# Fitting a nanobody to a GCN5-related N-acetyltransferase

The starting design is a nanobody that lays its CDR3 loop across strands of a GCN5-related N-acetyltransferase from Alteromonadales, while CDR1, CDR2 and the framework meet surrounding helices and loops. Every structure and effect on binding here is a computer model's judgment, not a measurement.

Target sequence: MNIVETERLSIREITKEDAQALASVLADPIVMKYSTVGVHSKAQIMNYIGNCQQQYELHGYGHWAIYNSLSGEFVGVCGLNKHDLDAIDVIHINYRLAANQQGKGYAVESTLGLLGFAKNSLKIDVVYALIEPENTSSVNVVNRTGFEFVKSSLFRGFKIDVYHVVL

Starting nanobody: QWQLVESGGGLVQAGGSLRLSCTASGFTISDFGAGWYRQTAGNEREWVAWILTNGRTNYADSVKGRFTISRDNAKNTVYLQMNSLKPEDTAVYYCAADFDGGSPFGGYTYWGQGTPVTVSS

Modelled complex:
Amino acid sequence: MNIVETERLSIREITKEDAQALASVLADPIVMKYSTVGVHSKAQIMNYIGNCQQQYELHGYGHWAIYNSLSGEFVGVCGLNKHDLDAIDVIHINYRLAANQQGKGYAVESTLGLLGFAKNSLKIDVVYALIEPENTSSVNVVNRTGFEFVKSSLFRGFKIDVYHVVL
Amino acid sequence: QWQLVESGGGLVQAGGSLRLSCTASGFTISDFGAGWYRQTAGNEREWVAWILTNGRTNYADSVKGRFTISRDNAKNTVYLQMNSLKPEDTAVYYCAADFDGGSPFGGYTYWGQGTPVTVSS
């Protein structure tokens, strides 16, 4: 199911046909450097797909696949997640781009598309971004997509900066 | 359907040890980042320990060197071995699991119901 179409990107639900493309993200330790969950084996990628499909059924959001609309090339994953952060339930945006797809403005473009979906389709009032301070590419994305810094915090032993945007 | 069930809590003397267990049903725990939080009366829930899908672990400073997190994939269970317990460790302990690794902070978090631990002085 298509979630968002942007100028260059198609964001859609993940299916089993995405498994090999997903490895370029989920099995890459450099791309997954800041993950508190960790890298995925092939078997874990298949379970990840099933879990995403279940989250769509239960909540209407989760992680989605990003493809280039023109070339059909896999770009990465993005989505919305819900966490308890400092005793507050937050809905936060995330993305991870395949290494060869970085530096092309796709993170900004996909983030803006997802914020529109969150506001208009999901009726979400506030979206967060949780970013390690040394992750400068992610900091640049939130600075270009209307997020404001809230505070510094710790999440599972990782230093993070908390950003939000009111929709 | 998807559940985390904690066990192993109870009353223990200061300096003693306890092992908490968290058994997953409906999903495979080794596909998740998983760990433990605790909450004392009147306070916010705090993170204690975490184990990544690749087996790497991390601990809160207050428990580092005393607590050990581990995983038994055959039993679909995550453990927290708590040694050298102090009265300050008294809390309800909650198991948590994040079902994906697409974010630095995982995805949707599943919570257990909690198991109380009391450390007497």

Numbering runs sequentially along each chain, without an antibody scheme. The binder's Tyr37, Trp47, Trp50 and Asp98 surround target Arg156, with Asp98 forming a salt bridge. Binder Phe105 rests against target Leu130, Phe155 and Ile160, while binder Phe99, Tyr108 and Tyr110 line the target helix bearing Asn51, Gln55 and His59.

## 1. Ser30Ala + Trp50Gln + Gly107His

This mutant is far less likely to bind than the start, by the model. It cannot be placed reliably, so its contacts are unknown. Losing the indole against target Arg156, or crowding the backbone hydrogen bond from binder Gly107 to target His83, could be responsible.

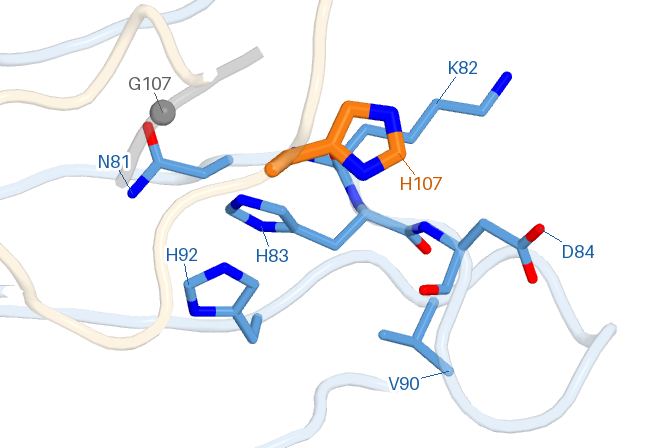
Gly107His overlaid on the earlier pose, with the old residue gray, the new orange and target residues, including His83, blue. In every panel, a dashed line is a polar contact in that particular model; the description keeps to bonds found in a majority of the models.

## 2. Phe32Trp

The replacement is predicted to be neutral and is not kept. Either ring in CDR1 only grazes target Asn51, so the larger one apparently finds nothing more to cover.

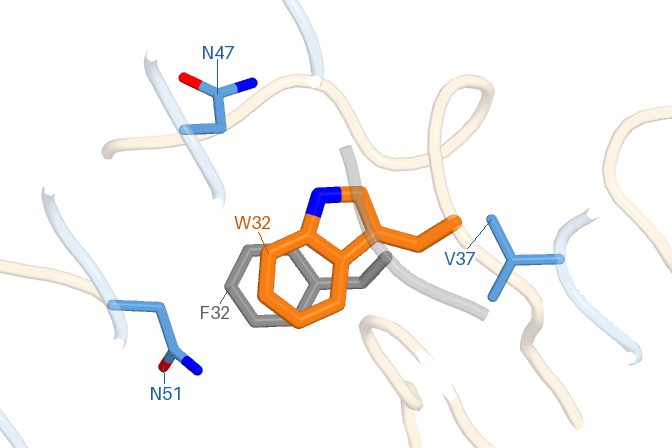
Phe32Trp near target Val37, Asn47 and Asn51.

## 3. Tyr108Ser

A predicted gain makes this the running best. Tyrosine lies against target Gln55 and His59; serine instead hydrogen-bonds to Gln55 and the backbone of Lys82. A small polar residue seems to suit this space between helix and strand. Elsewhere, the backbone of binder Gly102 switches from target Arg96 to Thr36.

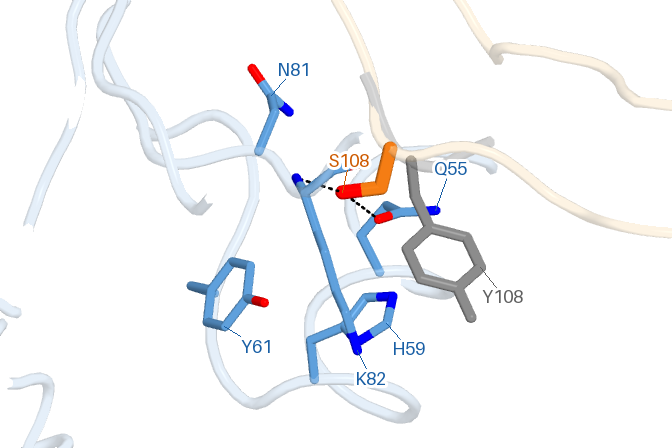
Tyr108Ser among target Gln55, His59 and Lys82.

## 4. Arg56Lys

The predicted effect is negative. Arginine in CDR2 only brushes target Phe158, and lysine has no lasting partner. Binder Gly106 also loses backbone bonds to target His63 and Asn81, a change the local contacts do not explain.

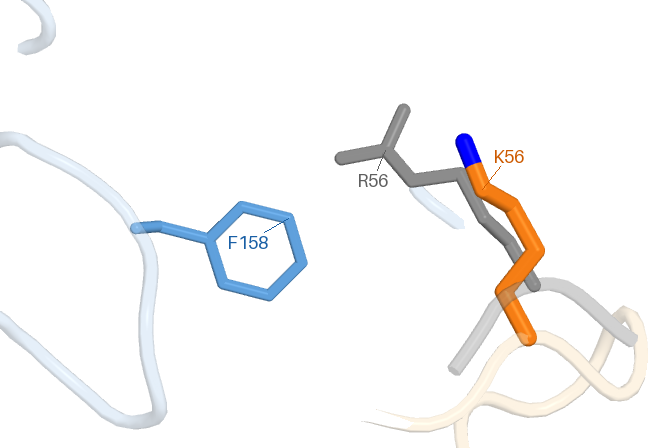
Arg56Lys near target Phe158.

## 5. Ser108Phe + Tyr110Asn

Together these give a predicted loss. Phenylalanine spreads over target Gln55, His59 and Tyr61 but cannot make serine's hydrogen bonds. Asparagine gives up tyrosine's bond to target Gln55 and its contact with Leu58. Either replacement could carry the cost.

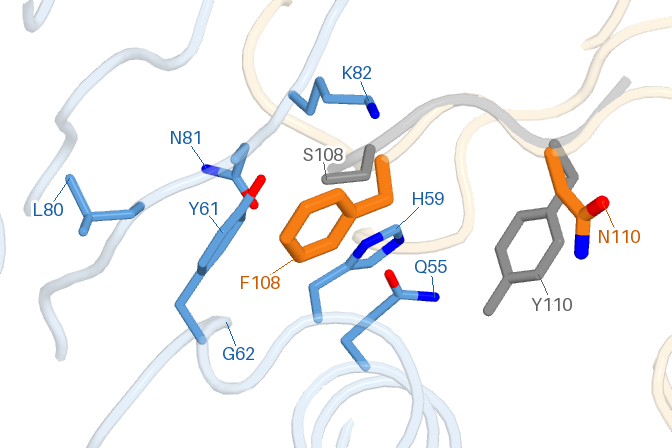
Ser108Phe + Tyr110Asn with target Gln55, His59, Tyr61 and Lys82.

## 6. Gly102Tyr + Ser108Thr

The model rates this mutant less likely to bind. Glycine's backbone bonds to target Thr36 disappear, and tyrosine merely skims Tyr34 and Thr36. Threonine holds target Lys82 but loses Gln55. Both positions appear to surrender polar contacts for little return.

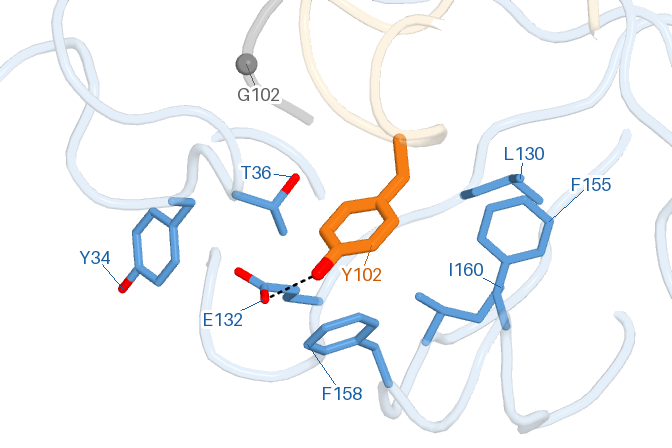
Gly102Tyr near target Tyr34 and Thr36, with the old binder overlaid on the new pose.

## 7. Thr53Ser + Gly102Phe + Ser108Asn

This combination is predicted to be deleterious. Binder Ser53 and Asn108 preserve their predecessors' hydrogen bonds, while position 102 leaves target Thr36 for a pocket lined by Leu26, Tyr48, His63, Val77 and Arg96. That packing looks favorable, but lost CDR3 backbone bonds to target His63, Asn81 and His92 may outweigh it.

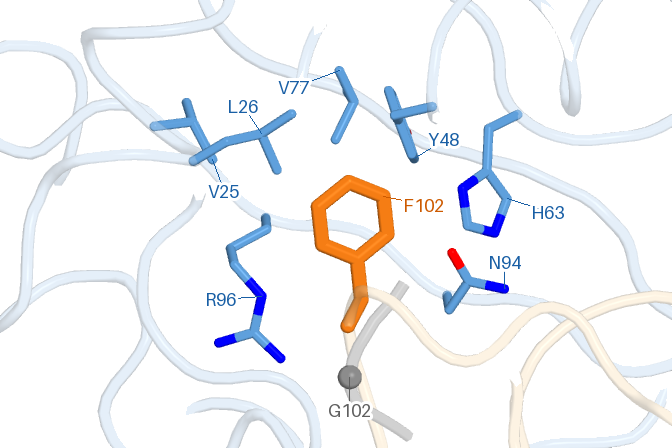
Gly102Phe among target Leu26, Tyr48 and Val77, with the old binder overlaid on the new pose.

## 8. Pro104Tyr

The result is a predicted loss. Tyrosine retains proline's contact with target Phe158, touches Thr36 and hydrogen-bonds to Glu132. These additions do not explain the decline, though the backbone pairing of binder Gly102 with target Thr36 is lost.

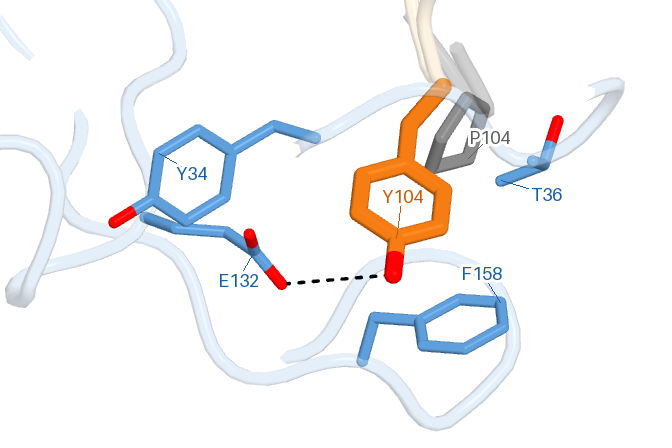
Pro104Tyr beside target Thr36, Glu132 and Phe158.

## 9. Gly107Tyr

This replacement alone brings a large predicted loss. The backbone bond to target His83 gives way to packing against His63, and other binder residues lose contacts with target Thr36 and Phe158. Glycine probably allows a close approach that a side chain obstructs.

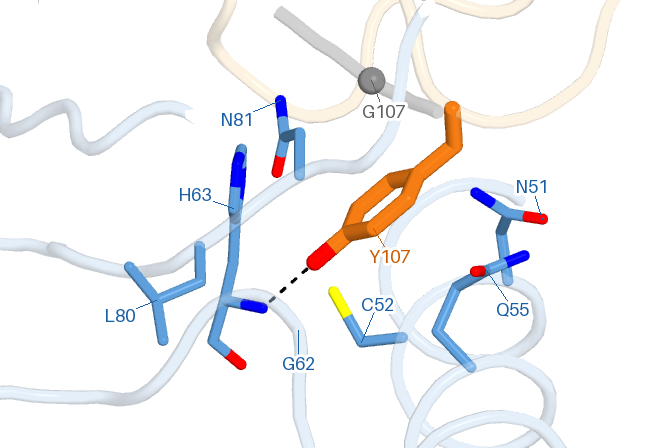
Gly107Tyr near target Gln55, His63 and Asn81.

## 10. Asp31Asn + Leu52Val + Gly102Ala

The predicted effect is strongly negative. Binder position 31 moves from target Asn47 to Gln44, the shorter valine no longer reaches target Phe158, and alanine lacks glycine's bonds to target Thr36. The whole nanobody shifts, and no replacement can be singled out.

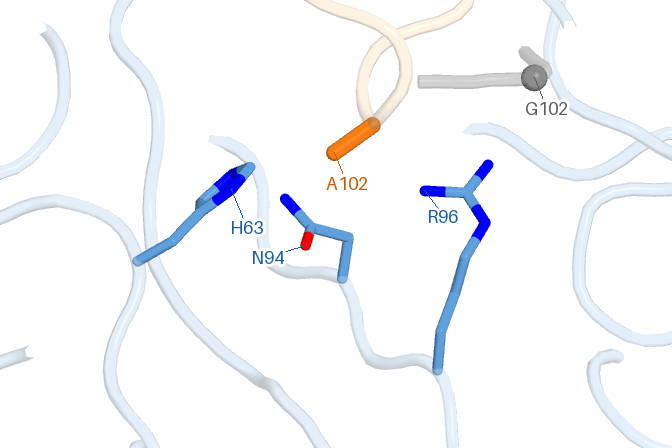
Gly102Ala near target His63, Asn94 and Arg96, with the old binder overlaid on the new pose.

## 11. Leu52Asn + Phe99Gln + Thr109Trp

By the model, binding becomes much less likely. The new amides give up leucine's packing against target Thr36 and Phe158 and phenylalanine's against Tyr48 and Asn51. Tryptophan meets target Phe155 and Arg156 but forfeits threonine's hydrogen bonds to Lys82, His83 and Arg156. The nanobody settles differently, plausibly because several anchors go at once.

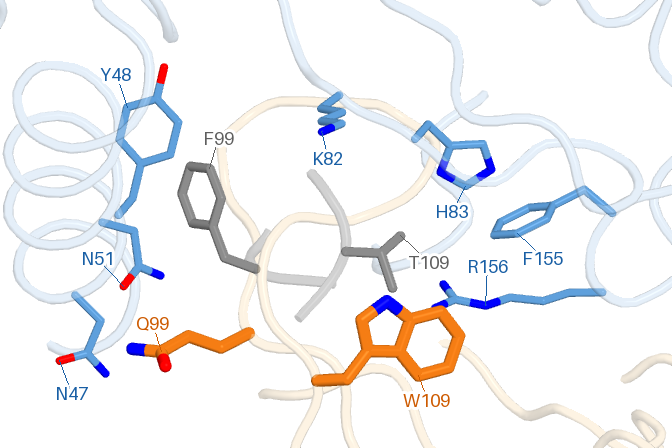
Phe99Gln + Thr109Trp with target Tyr48, Lys82, Phe155 and Arg156.

## 12. Trp50Gln + Asp98Gln + Gly107Thr

This set is predicted to be highly deleterious, and no dependable pose emerges. It removes both the indole and the negative charge beside target Arg156, and replaces the glycine bonded to target His83. Each could contribute.

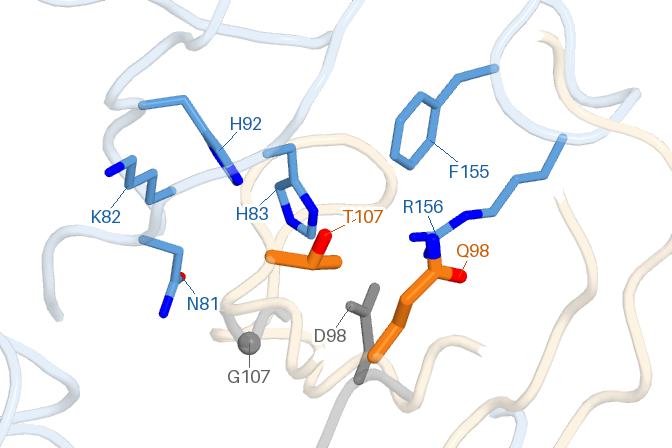
Gly107Thr + Asp98Gln overlaid on the earlier pose, near target His83 and Arg156.

## 13. Tyr110Leu

A large predicted loss follows. Tyrosine hydrogen-bonds to target Gln55 and leans on Leu58, whereas leucine makes no persistent contact. Hydrophobicity alone seems insufficient at this helix without the ring's reach or its hydroxyl.

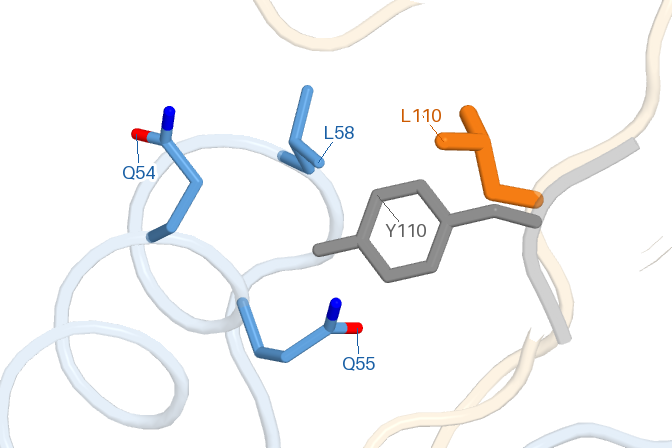
Tyr110Leu beside target Gln54, Gln55 and Leu58.

## 14. Phe99Tyr + Gly102Tyr + Gly106Ser

The predicted effect is positive, and these replacements join Ser108 in the running best. Binder Tyr99 stays against target Tyr48 and adds a hydrogen bond to His40. Binder Tyr102 trades glycine's bonds to target Thr36 for the pocket of Leu26, Met32, His63, Val77 and Arg96, bonding to Tyr48. Binder Ser106 keeps the backbone bonds to target His63 and Asn81.

The same tyrosine misses this pocket in mutant 6, and phenylalanine fills it in mutant 7 while those backbone bonds break. The benefit may therefore require both a filled pocket and an anchored loop, although no replacement is isolated.

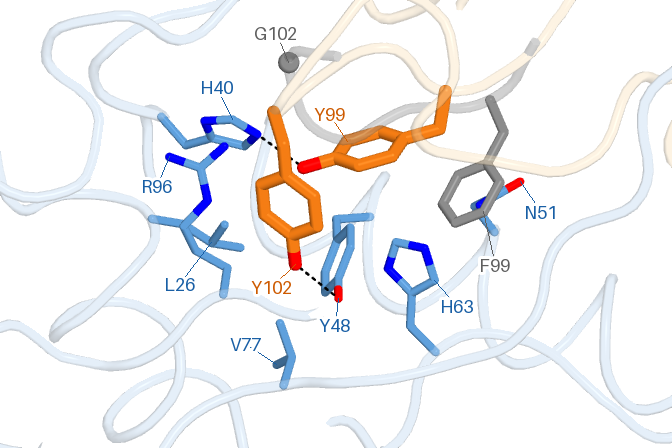
Gly102Tyr + Phe99Tyr among target Leu26, His40, Tyr48 and Val77.

## 15. Asp100Glu + Pro104Lys

This mutant is more likely to bind, by the model, and becomes the running best. Glutamate bonds to target Thr36 through its side chain, where aspartate uses its backbone. Proline's glancing contacts give way to a lysine that lies along target Phe158 and forms a salt bridge with Glu132. Charge pairing may offer what tyrosine in mutant 8 lacks, though the glutamate could share the credit.

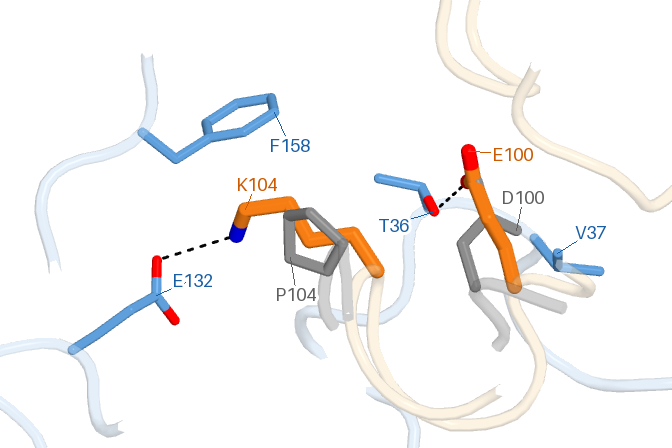
Pro104Lys + Asp100Glu with target Thr36, Glu132 and Phe158.

## 16. Asp98Ser

Predicted binding is essentially unchanged, and aspartate stays. Serine loses the bond to target His83 and replaces the salt bridge to Arg156 with a hydrogen bond. New backbone bonds from binder Phe105 to target His83 and His92 may compensate.

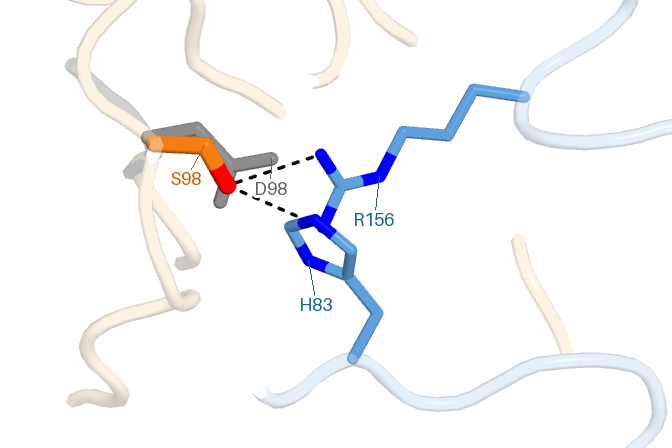
Asp98Ser beside target His83 and Arg156.

## 17. Tyr102Phe + Lys104Arg + Ser108Asp

The model predicts a steep loss. Phenylalanine stays in the pocket without tyrosine's hydrogen bond to target Asn94, and arginine preserves the salt bridge to target Glu132. Aspartate exchanges serine's bond to target Gln55 for bonds to His59 and Asn81. Confining a charge there, or losing the pocket hydroxyl, may be costly, but the contacts hardly explain so large a drop.

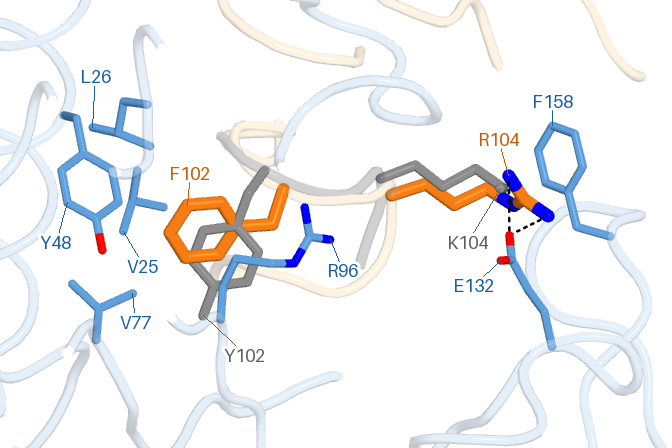
Tyr102Phe + Lys104Arg with target Leu26, Tyr48, Glu132 and Phe158.

## The resulting design and what the target favors

Mutant 15 is the overall best, predicted to be far more likely to bind than the start, with a confidently modelled interface. It carries Phe99Tyr + Asp100Glu + Gly102Tyr + Pro104Lys + Gly106Ser + Tyr108Ser, all in CDR3.

Final nanobody: QWQLVESGGGLVQAGGSLRLSCTASGFTISDFGAGWYRQTAGNEREWVAWILTNGRTNYADSVKGRFTISRDNAKNTVYLQMNSLKPEDTAVYYCAADYEGYSKFSGSTYWGQGTPVTVSS

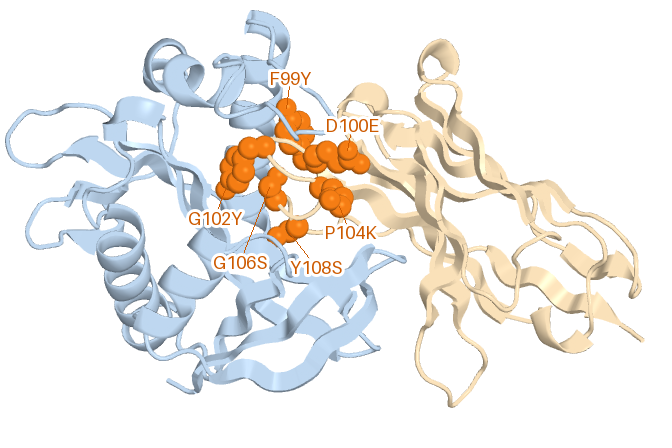
The final complex, with the target pale blue, the binder pale orange and side chains that differ from the start as orange spheres.

The predictions favor a CDR3 held closely against the target strand from Asn81 to His83. Single replacements give the clearest guidance for the binder: glycine at 107, a small polar serine at 108, tyrosine at 110 facing target Gln55, and arginine over lysine at 56.

Combined replacements suggest tyrosine at 99 toward target His40, tyrosine at 102 in the partly hydrophobic pocket, glutamate at 100 toward target Thr36, and lysine at 104 opposite target Glu132. They also support retaining binder Trp50, Leu52 and Thr109. Binder position 98 can meet target Arg156 with either aspartate or serine.

The model disfavors bulk at binder position 107, leucine at 110, tyrosine at 104 and, less certainly, larger or charged residues at 108. Extra packing seems to offer little when the loop's backbone loses its hold on the target's strands.